A tyrosine stood near the beginning of a helix on our target, an AsnC family transcriptional regulator from Paracoccus, with a loop just before it and a strand nearby. The binder was an antibody Fv made of VH and VL chains. All structures and outcomes here came from model predictions, so experiments might tell a different story.

Target sequence: MRAVFVQFRCEPGRTYQVAEAIYDREVVSELYSTSGDFDLIAKVYIPEDQDVGRFLSDRLFDIPHISRTLTTMTFRAF

Starting design: VH: EVQLQQSGAELVRPGALVKLSCKASGFTYKLLEDHWVKQRPEQGLELIGWIVPALGLIIYDPKFQDKASITADTSSNTAYLQLSSLTSEDTAVYYCARGRSLVLLYWGQGTTLTVSS VL: DIKMTQSPSSMSASLGESVTITCKASRDIDNYVSWYQQKPWKSPKTLIYYADKLADGVPSRFSGSGSGQDYSLTISSLESDDTATYYCLQNYDDLVTFGSGTKLELK

Modelled complex:
């Protein structure tokens, strides 16, 4: 399992509904609201034998009312 | 079976503070909403606000932002509504409701608050 | 904020008739509307969610319809136990808002 961080920008007024949908997909370990250019940040554990882009698209990016995402890959935990 | 049990009726003086409770049982979902709704005598329903304890999210209707404080205790599966600086306008029945996706699926029995001078 | 204009404010009907209660939203709410029944001296009960989906245990003589800004609740084959106040609710955004209610009495 490897961790990636995904930030979500949501359509105005729809952040909670996106967060609820993300949580219901049962693929995120942590989910937070954030300030700045994005509304949410999620920590996602992905099996090491799976493509990150496809995994996220199949499980998260079909959720309505997401206007933008930013995926941050990780290399090493300290 | 889902059940919401609210605390008993309150009779209080103007200027006082009261804390109402709503204990839920029978839910298995991690992500649930607790809503608080006010109904004055012979009036309609109005939202006070809602909380999602799992997310630490609390939303208030602006009318109640300086009147109400919503909290929850996840270990006891209980939501709380605190009302401050009470006046006769706060005399009402207060309902809790639990749901998902902002649908108020299950309702408590209501708590009657009477503020008398 | 999204306003819900509910009509009529009150109505009377006879046993066995059908009635329709309407709610108009101040903007398109994409079927994010629910309907509640409150009998005298009782807490509200959920009837319909997502415009037309029946809540568990609700008889099929209750139905919801609509789209965009215009939604309705229809109660067919009225029974005396249907005497209640009915509320719509928009749950499109974070500040859910209720309609003003429709008081239904059976003649």
């Amino acid at each position: 399992m490897r961790a990636v961080f995904v930030q979500f920008r949501c359509e105005p007024g729809r952040t909670y509904q996106v967060a609820e949908a993300i949580y219901d997909r049962e693929v995120v370990s942590e989910l937070y609201s954030t300030s700045g250019d994005f509304d949410l940040i999620a920590k996602v554990y992905i099996p090491e034998d799976q493509d990150v882009g496809r995994f996220l698209s199949d499980r998260l990016f079909d959720i309505p009312h997401i206007s933008r995402t930013l995926t941050t890959m990780t290399f090493r935990a300290f | 079976e889902v059940q919401l049990q609210q605390s008993g009726a309150e009779l209080v003086r103007p200027g006082a503070l009261v804390k109402l409770s709503c204990k839920a049982s029978g839910f298995t979902y991690k992500l649930l909403e607790d809503h608080w709704v006010k109904q004055r005598p012979e009036q309609g329903l109005e939202l006070i606000g809602w909380i999602v304890p799992a997310l630490g999210l609390i939303i208030y209707d602006p009318k109640f932002q300086d009147k109400a404080s919503i909290t929850a205790d996840t270990s006891s599966n209980t939501a709380y509504l605190q009302l401050s600086s009470l006046t006769s306008e706060d005399t009402a029945v207060y309902y809790c409701a639990r749901g998902r996706s902002l649908v108020l699926l299950y309702w408590g029995q209501g708590t009657t608050l009477t503020v008398s001078s | 904020d999204i306003k819900m204009t509910q009509s009529p404010s009150s109505m009377s009907a006879s046993l066995g008739e059908s009635v329709t209660i309407t709610c108009k939203a101040s903007r398109d709410i994409d079927n994010y509307v629910s309907w509640y029944q409150q009998k005298p001296w009782k807490s509200p009960k959920t009837l319909i969610y997502y415009a037309d989906k029946l809540a568990d245990g609700v008889p099929s003589r209750f139905s919801g319809s609509g789209s965009g800004q215009d939604y309705s609740l229809t109660i067919s084959s009225l029974e005396s136990d249907d005497t209640a106040t009915y509320y719509c609710l928009q749950n499109y955004d974070d500040l859910v808002t209720f309609g003003s209610g429709t008081k239904l009495e059976l003649k």

Numbering was sequential along each chain. Antibody residues are marked VH or VL, and all others belong to the target.

At the start, that tyrosine, Tyr16, was surrounded by VH Trp50, Val52, Leu55, Leu57 and Leu102, and hydrogen-bonded to VH Glu33. Further along the helix, VH Leu31 lay against Glu20 and Tyr23, VH Ser101 hydrogen-bonded to Glu20, and VH Arg100 formed salt bridges with Glu20 and Asp24. VL Tyr32 and VL Tyr92 met Arg14 in the loop. Each variant was compared with the working design, the best one up to that point.

## VH Leu55Lys

The replacement VH Leu55Lys was predicted to diminish binding. The leucine, in CDR-H2, had rested against Tyr16, and with lysine the antibody could no longer be placed reliably. A charged, flexible side chain was probably a poor fit for these greasy surroundings. The starting sequence remained the working design.

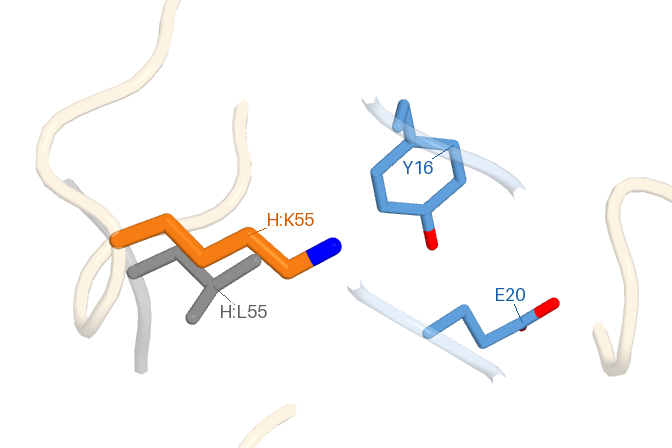
VH Leu55Lys laid onto the earlier pose near Tyr16 and Glu20, with the old side chain gray, the new one orange and target residues blue. These views use one predicted model apiece and draw its polar contacts as dashes; only those that persist from model to model count as bonds in the text.

## VH Leu55Ile

With VH Leu55Ile, the modelled interaction got much stronger. Where leucine had touched Tyr16, isoleucine lay against the target's strand at Leu31 and Tyr32, and its backbone hydrogen-bonded to the backbone of Ser33. VH Leu57 also reached Ser33, while VL Asp94 gained hydrogen bonds to the backbone of Thr15 and Tyr16.

Isoleucine branches at its beta carbon and favors an extended backbone, which may have helped the loop pair with the strand. This became the working design.

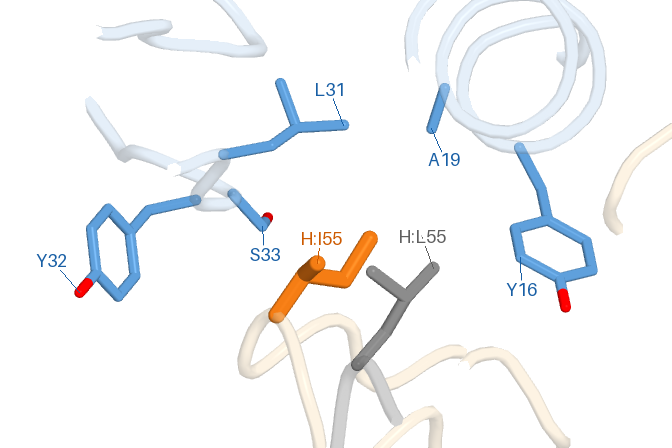
VH Leu55Ile with the target's Tyr16, Leu31, Tyr32 and Ser33.

## VH Leu31Asn

VH Leu31Asn was expected to hurt badly. This CDR-H1 leucine had spanned Tyr16, Glu20 and Tyr23 along one face of the helix, and asparagine left no dependable binding arrangement. An amide is similar in size but polar, so it presumably could not supply the same hydrophobic cover. Leucine stayed.

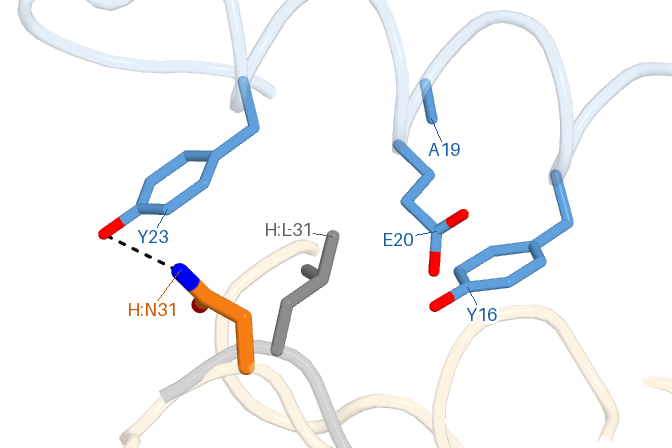
VH Leu31Asn beside Tyr16, Ala19, Glu20 and Tyr23.

## VH Ala54Leu

A boost in binding was predicted for VH Ala54Leu. The alanine, in CDR-H2, had only grazed the target's Leu31, whereas leucine reached Tyr23. VH Tyr29 also came against Tyr23 and hydrogen-bonded to Asp24. The longer hydrophobic side chain plausibly covered ring surface that a methyl group could not reach. It joined VH Ile55 in the working design.

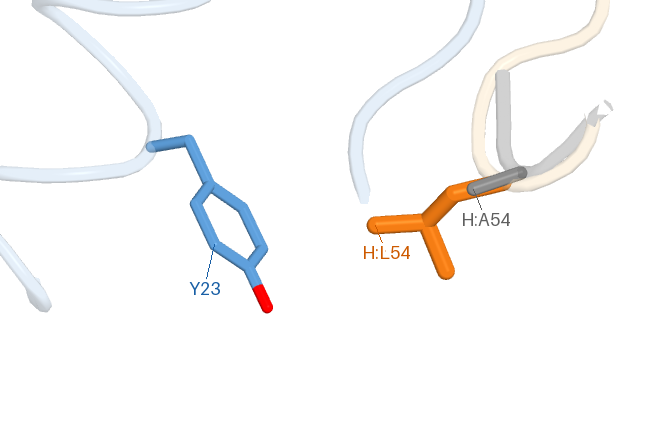
VH Ala54Leu next to Tyr23.

## VH Ile55Phe

The modelled interaction got weaker with VH Ile55Phe. The ring left the strand and its backbone hydrogen bond, settling instead against Tyr16, Ala19, Glu20 and Tyr23 as the whole pose shifted. VH Arg100 gained salt bridges to Glu20 and Asp24, but VH Leu57 lost Ser33 and VH Leu31 lost Tyr16. The helix contacts apparently did not repay the loss of the strand, and isoleucine was kept.

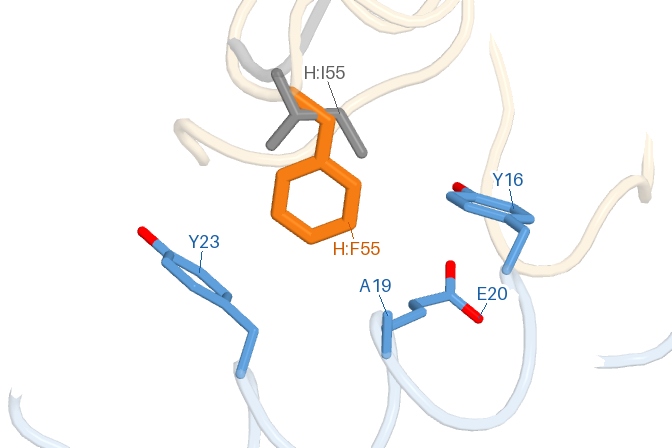
VH Ile55Phe near Tyr16, Ala19, Glu20 and Tyr23, with the old binder laid onto the new pose.

## VH Tyr29Ser

VH Tyr29Ser was predicted to be harmless, though no real gain. The CDR-H1 tyrosine had touched Tyr23 and hydrogen-bonded to Asp24, while serine made no lasting contact. VH Leu31 lost Tyr16, and VH Arg100 picked up salt bridges with Glu20 and Asp24. Either those compensated, or the tyrosine had contributed little. The working design was unchanged.

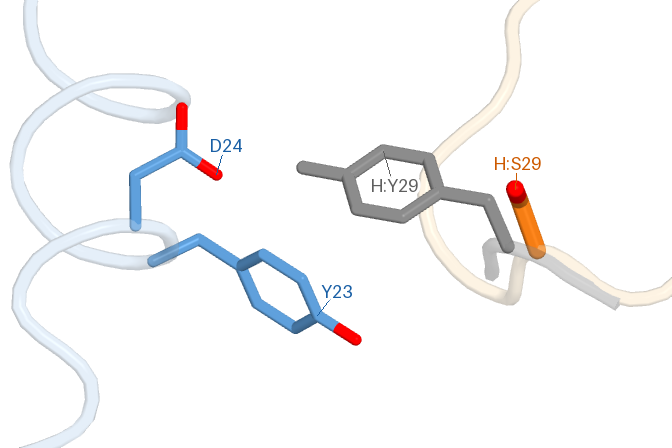
VH Tyr29Ser with Tyr23 and Asp24.

## VH Leu57Ile

For VH Leu57Ile, the prediction was a large loss of binding. Both side chains touched Tyr16 and Ser33 from CDR-H2. Nearby, VH Ile55 lost Tyr32 and gained Tyr16, and VH Gly56 made a backbone hydrogen bond to Ser33. Moving the branch may have disturbed the loop's seat on the strand, although the contacts hardly explained so large an effect. The replacement was dropped.

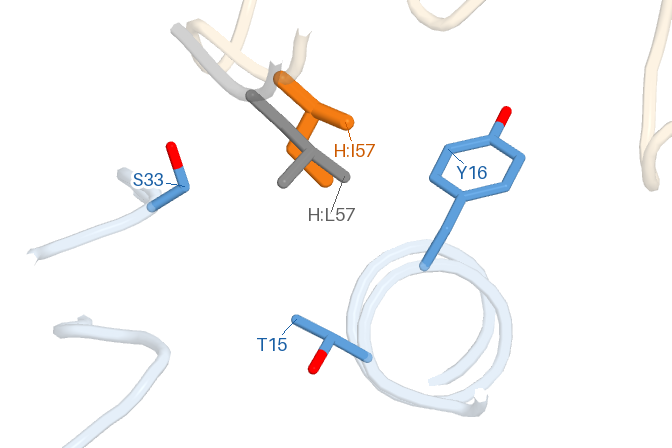
VH Leu57Ile among Thr15, Tyr16 and Ser33.

## VH Leu31Val

VH Leu31Val was predicted to be very harmful. Leucine's contacts with Tyr16, Glu20 and Tyr23 gave way to a complex with no trustworthy pose. Valine is hydrophobic but shorter, so together with the asparagine result this suggested a need for both leucine's greasiness and its reach. The working design kept VH Leu31.

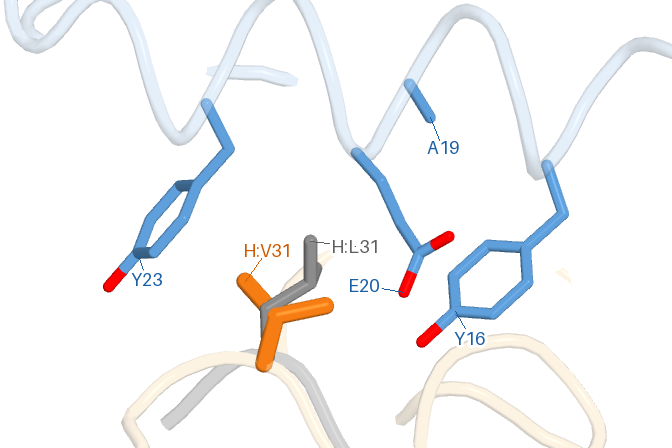
VH Leu31Val laid onto the earlier pose, with Tyr16, Ala19, Glu20 and Tyr23.

## VL Asp94Asn

Predicted binding fell sharply with VL Asp94Asn. The CDR-L3 aspartate had sat against Gly13, paired with it backbone to backbone, and hydrogen-bonded to the backbone of Thr15 and Tyr16. Asparagine bonded to the Gly13 backbone and to Gln17 instead. VL Tyr92 also lost a hydrogen bond to Arg14, and VL Asp93 lost Gly13.

The first turn of a helix exposes backbone NH groups and favors a nearby negative charge. Aspartate probably capped this one in a way the neutral amide could not, and it was retained.

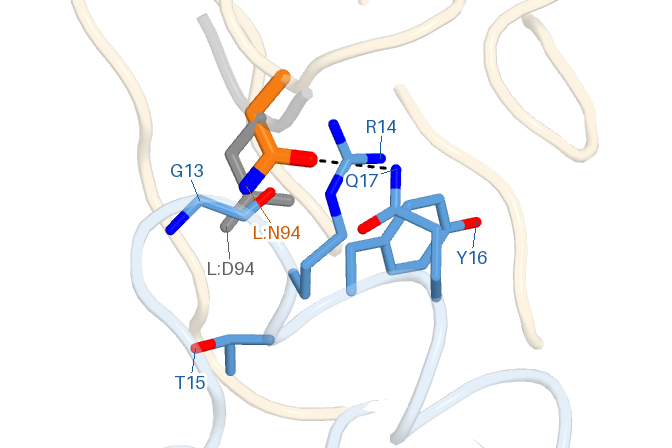
VL Asp94Asn beside the target stretch from Gly13 to Gln17.

## VL Asp93Ile

VL Asp93Ile was expected to help. Old and new side chains both lay against Gly13 from CDR-L3. VH Leu57 gained Thr15, and VL Tyr92 gained a backbone hydrogen bond to Gln17. VH Glu33 no longer sat close to the like-charged Glu20, while VH Tyr29 let go of Tyr23 and Asp24.

Glycine offers no side chain to pair with a charge, so a nonpolar neighbor may have suited it better, though the small rearrangements elsewhere could also have mattered. The working design now carried VH Ala54Leu + VH Leu55Ile + VL Asp93Ile.

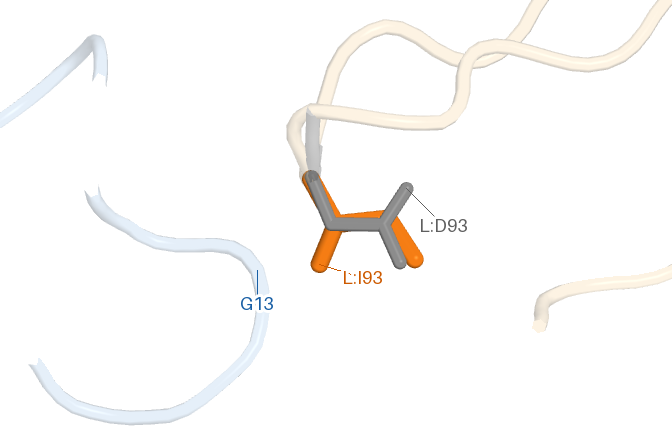
VL Asp93Ile next to Gly13.

## VH Ile55Ala

VH Ile55Ala was predicted to diminish binding greatly. Isoleucine had held the target's Leu31, Tyr32 and Ser33, and with alanine no convincing pose emerged. Alanine has the same backbone hydrogen-bonding groups, so the side chain's bulk and shape seemed necessary to hold the loop on the strand. Isoleucine remained.

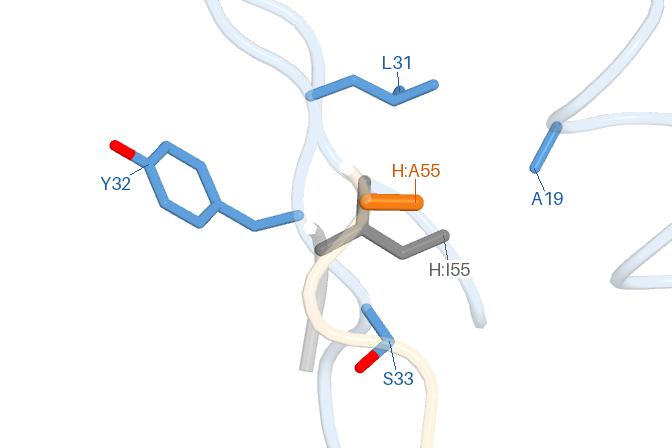
VH Ile55Ala with the target's Ala19, Leu31, Tyr32 and Ser33.

## VL Tyr92Asp

The modelled interaction stayed about the same with VL Tyr92Asp. The CDR-L3 tyrosine had leaned on Arg14 and hydrogen-bonded to it, whereas aspartate formed a salt bridge. The backbone hydrogen bonds to Arg14 and Gln17 survived. A ring and a carboxylate appeared to be comparable partners for this arginine, and the working design kept its tyrosine.

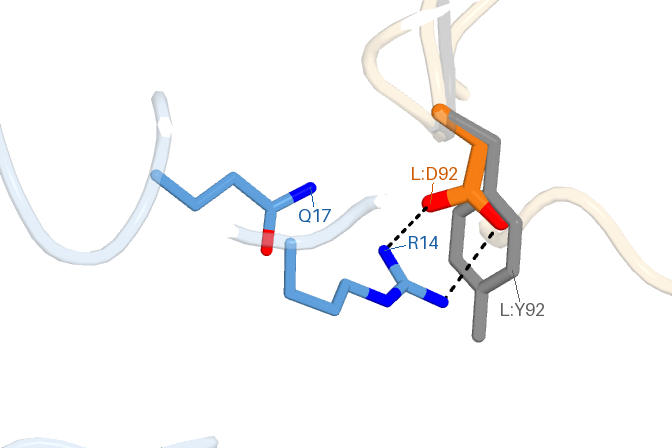
VL Tyr92Asp with Arg14 and Gln17.

## VH Ile55Tyr

VH Ile55Tyr was expected to hurt considerably. Tyrosine touched the target's Tyr16, Ala19 and Leu31 but gave up Tyr32 and the backbone bond to Ser33. VH Leu31 lost Tyr16, VH Leu57 lost Thr15, and VH Glu33 again approached Glu20, although VH Arg100 gained a salt bridge there. Like phenylalanine, this ring seemed too bulky to preserve the pairing with the strand. It was not carried forward.

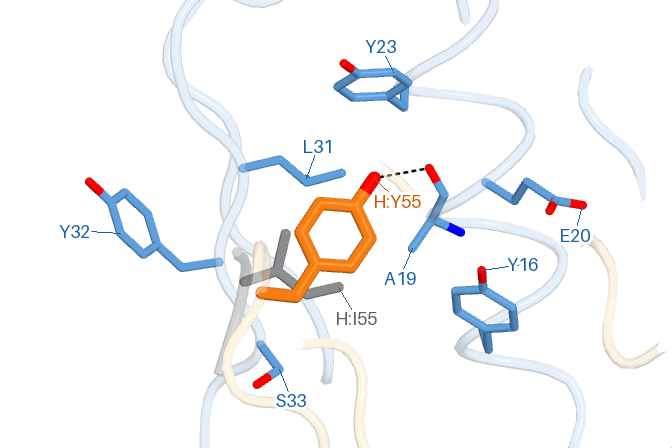
VH Ile55Tyr with the target's Tyr16, Ala19, Leu31, Tyr32 and Ser33.

## VH Leu102Ile

With VH Leu102Ile, the modelled interaction became much weaker. Both residues touched Tyr16 from CDR-H3. VH Leu57 lost Thr15 and VH Glu33 moved close to Glu20, while VH Tyr29 regained Tyr23 and VH Arg100 bridged to Asp24. These mixed changes gave no clear explanation, though the fit against Tyr16 may have depended on leucine's shape. The working design stood.

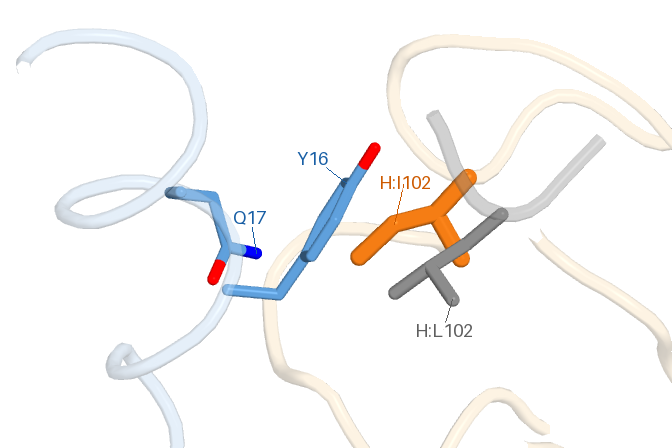
VH Leu102Ile beside Tyr16 and Gln17.

## VH Val52Phe

A steep drop in binding was predicted for VH Val52Phe. The phenylalanine in CDR-H2 still touched Tyr16, as valine had, but VH Leu31 lost both Tyr16 and Glu20. The larger ring probably crowded an already well-filled space and pushed that leucine away. Valine was kept.

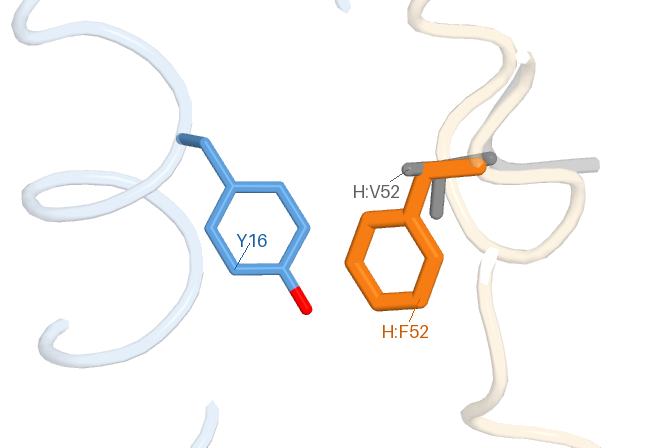
VH Val52Phe against Tyr16.

## VH Ser101Thr

VH Ser101Thr was predicted to be strongly harmful. The CDR-H3 serine had hydrogen-bonded to Glu20, whereas threonine only brushed Tyr16 and Glu20. Its extra methyl group may have kept the hydroxyl from pointing at the carboxylate. Renewed contacts from VH Tyr29 and a VH Arg100 salt bridge to Glu20 did not rescue it, so serine stayed.

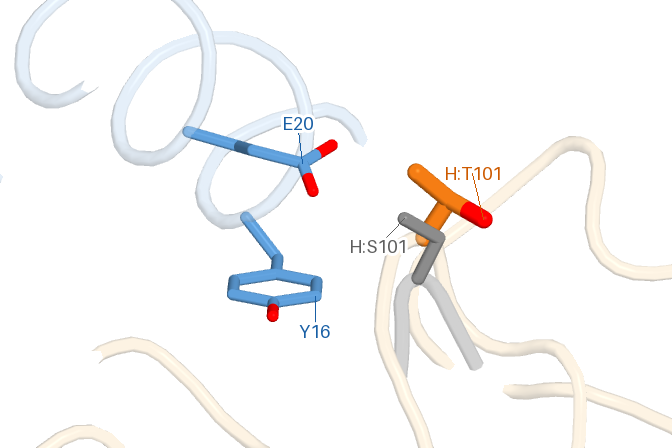
VH Ser101Thr near Tyr16 and Glu20.

## VH Leu54Tyr

VH Leu54Tyr weakened the modelled interaction. Tyrosine touched Tyr23 just as leucine had, and VH Ser101 even gained a backbone hydrogen bond to Glu20. The contacts therefore did not account for the loss; perhaps the rigid ring fitted less snugly. The working design kept leucine.

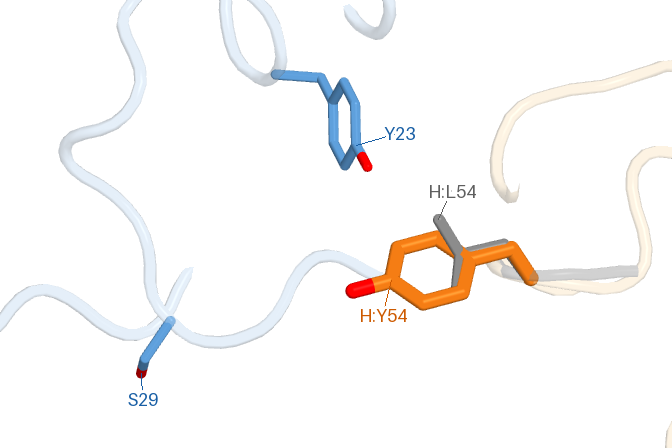
VH Leu54Tyr with Tyr23 and Ser29.

## What the target wanted

The best design overall carried VH Ala54Leu + VH Leu55Ile + VL Asp93Ile. It was predicted to bind far better than the starting antibody, and its interface was modelled with confidence.

Final design: VH: EVQLQQSGAELVRPGALVKLSCKASGFTYKLLEDHWVKQRPEQGLELIGWIVPLIGLIIYDPKFQDKASITADTSSNTAYLQLSSLTSEDTAVYYCARGRSLVLLYWGQGTTLTVSS VL: DIKMTQSPSSMSASLGESVTITCKASRDIDNYVSWYQQKPWKSPKTLIYYADKLADGVPSRFSGSGSGQDYSLTISSLESDDTATYYCLQNYIDLVTFGSGTKLELK

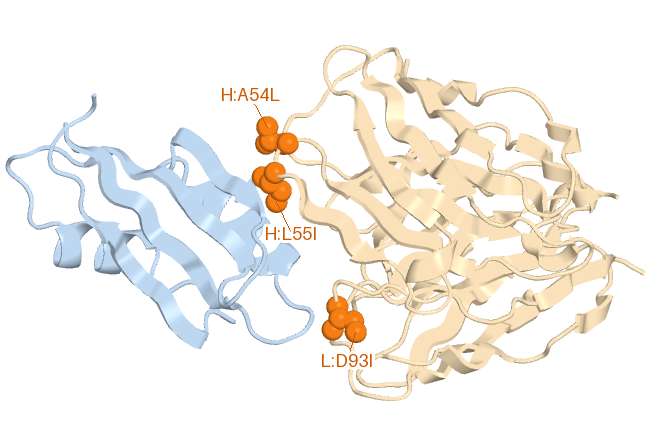
The whole final complex, with the target pale blue, the binder pale orange and the side chains that differ from the start shown as orange spheres.

The predictions favored a close-fitting hydrophobic collar around Tyr16, with valine at VH 52 and leucines at VH 31, 57 and 102. VH Trp50 and VH Glu33 also met that ring but were never varied. Along the helix, Glu20 was best served by the small hydroxyl of VH Ser101, and Tyr23 by leucine at VH 54. On the strand, isoleucine at VH 55 gave both hydrophobic contact and backbone pairing with Ser33.

At the start of the helix, the predictions favored a carboxylate at VL 94, with a nonpolar isoleucine at VL 93 beside Gly13. There was more freedom at VL 92, where tyrosine or aspartate suited Arg14, and at VH 29, where the ring was dispensable.

They argued against aromatic rings at VH 52, 54 and 55, against shorter or polar residues at VH 31 and 55, and against neutralizing VL Asp94. Extra salt bridges from VH Arg100 did not make up for a disturbed fit. Even adding a beta branch at VH 57, 101 or 102 was predicted to be costly, so the favored side chains were those that matched this target in shape as well as chemistry.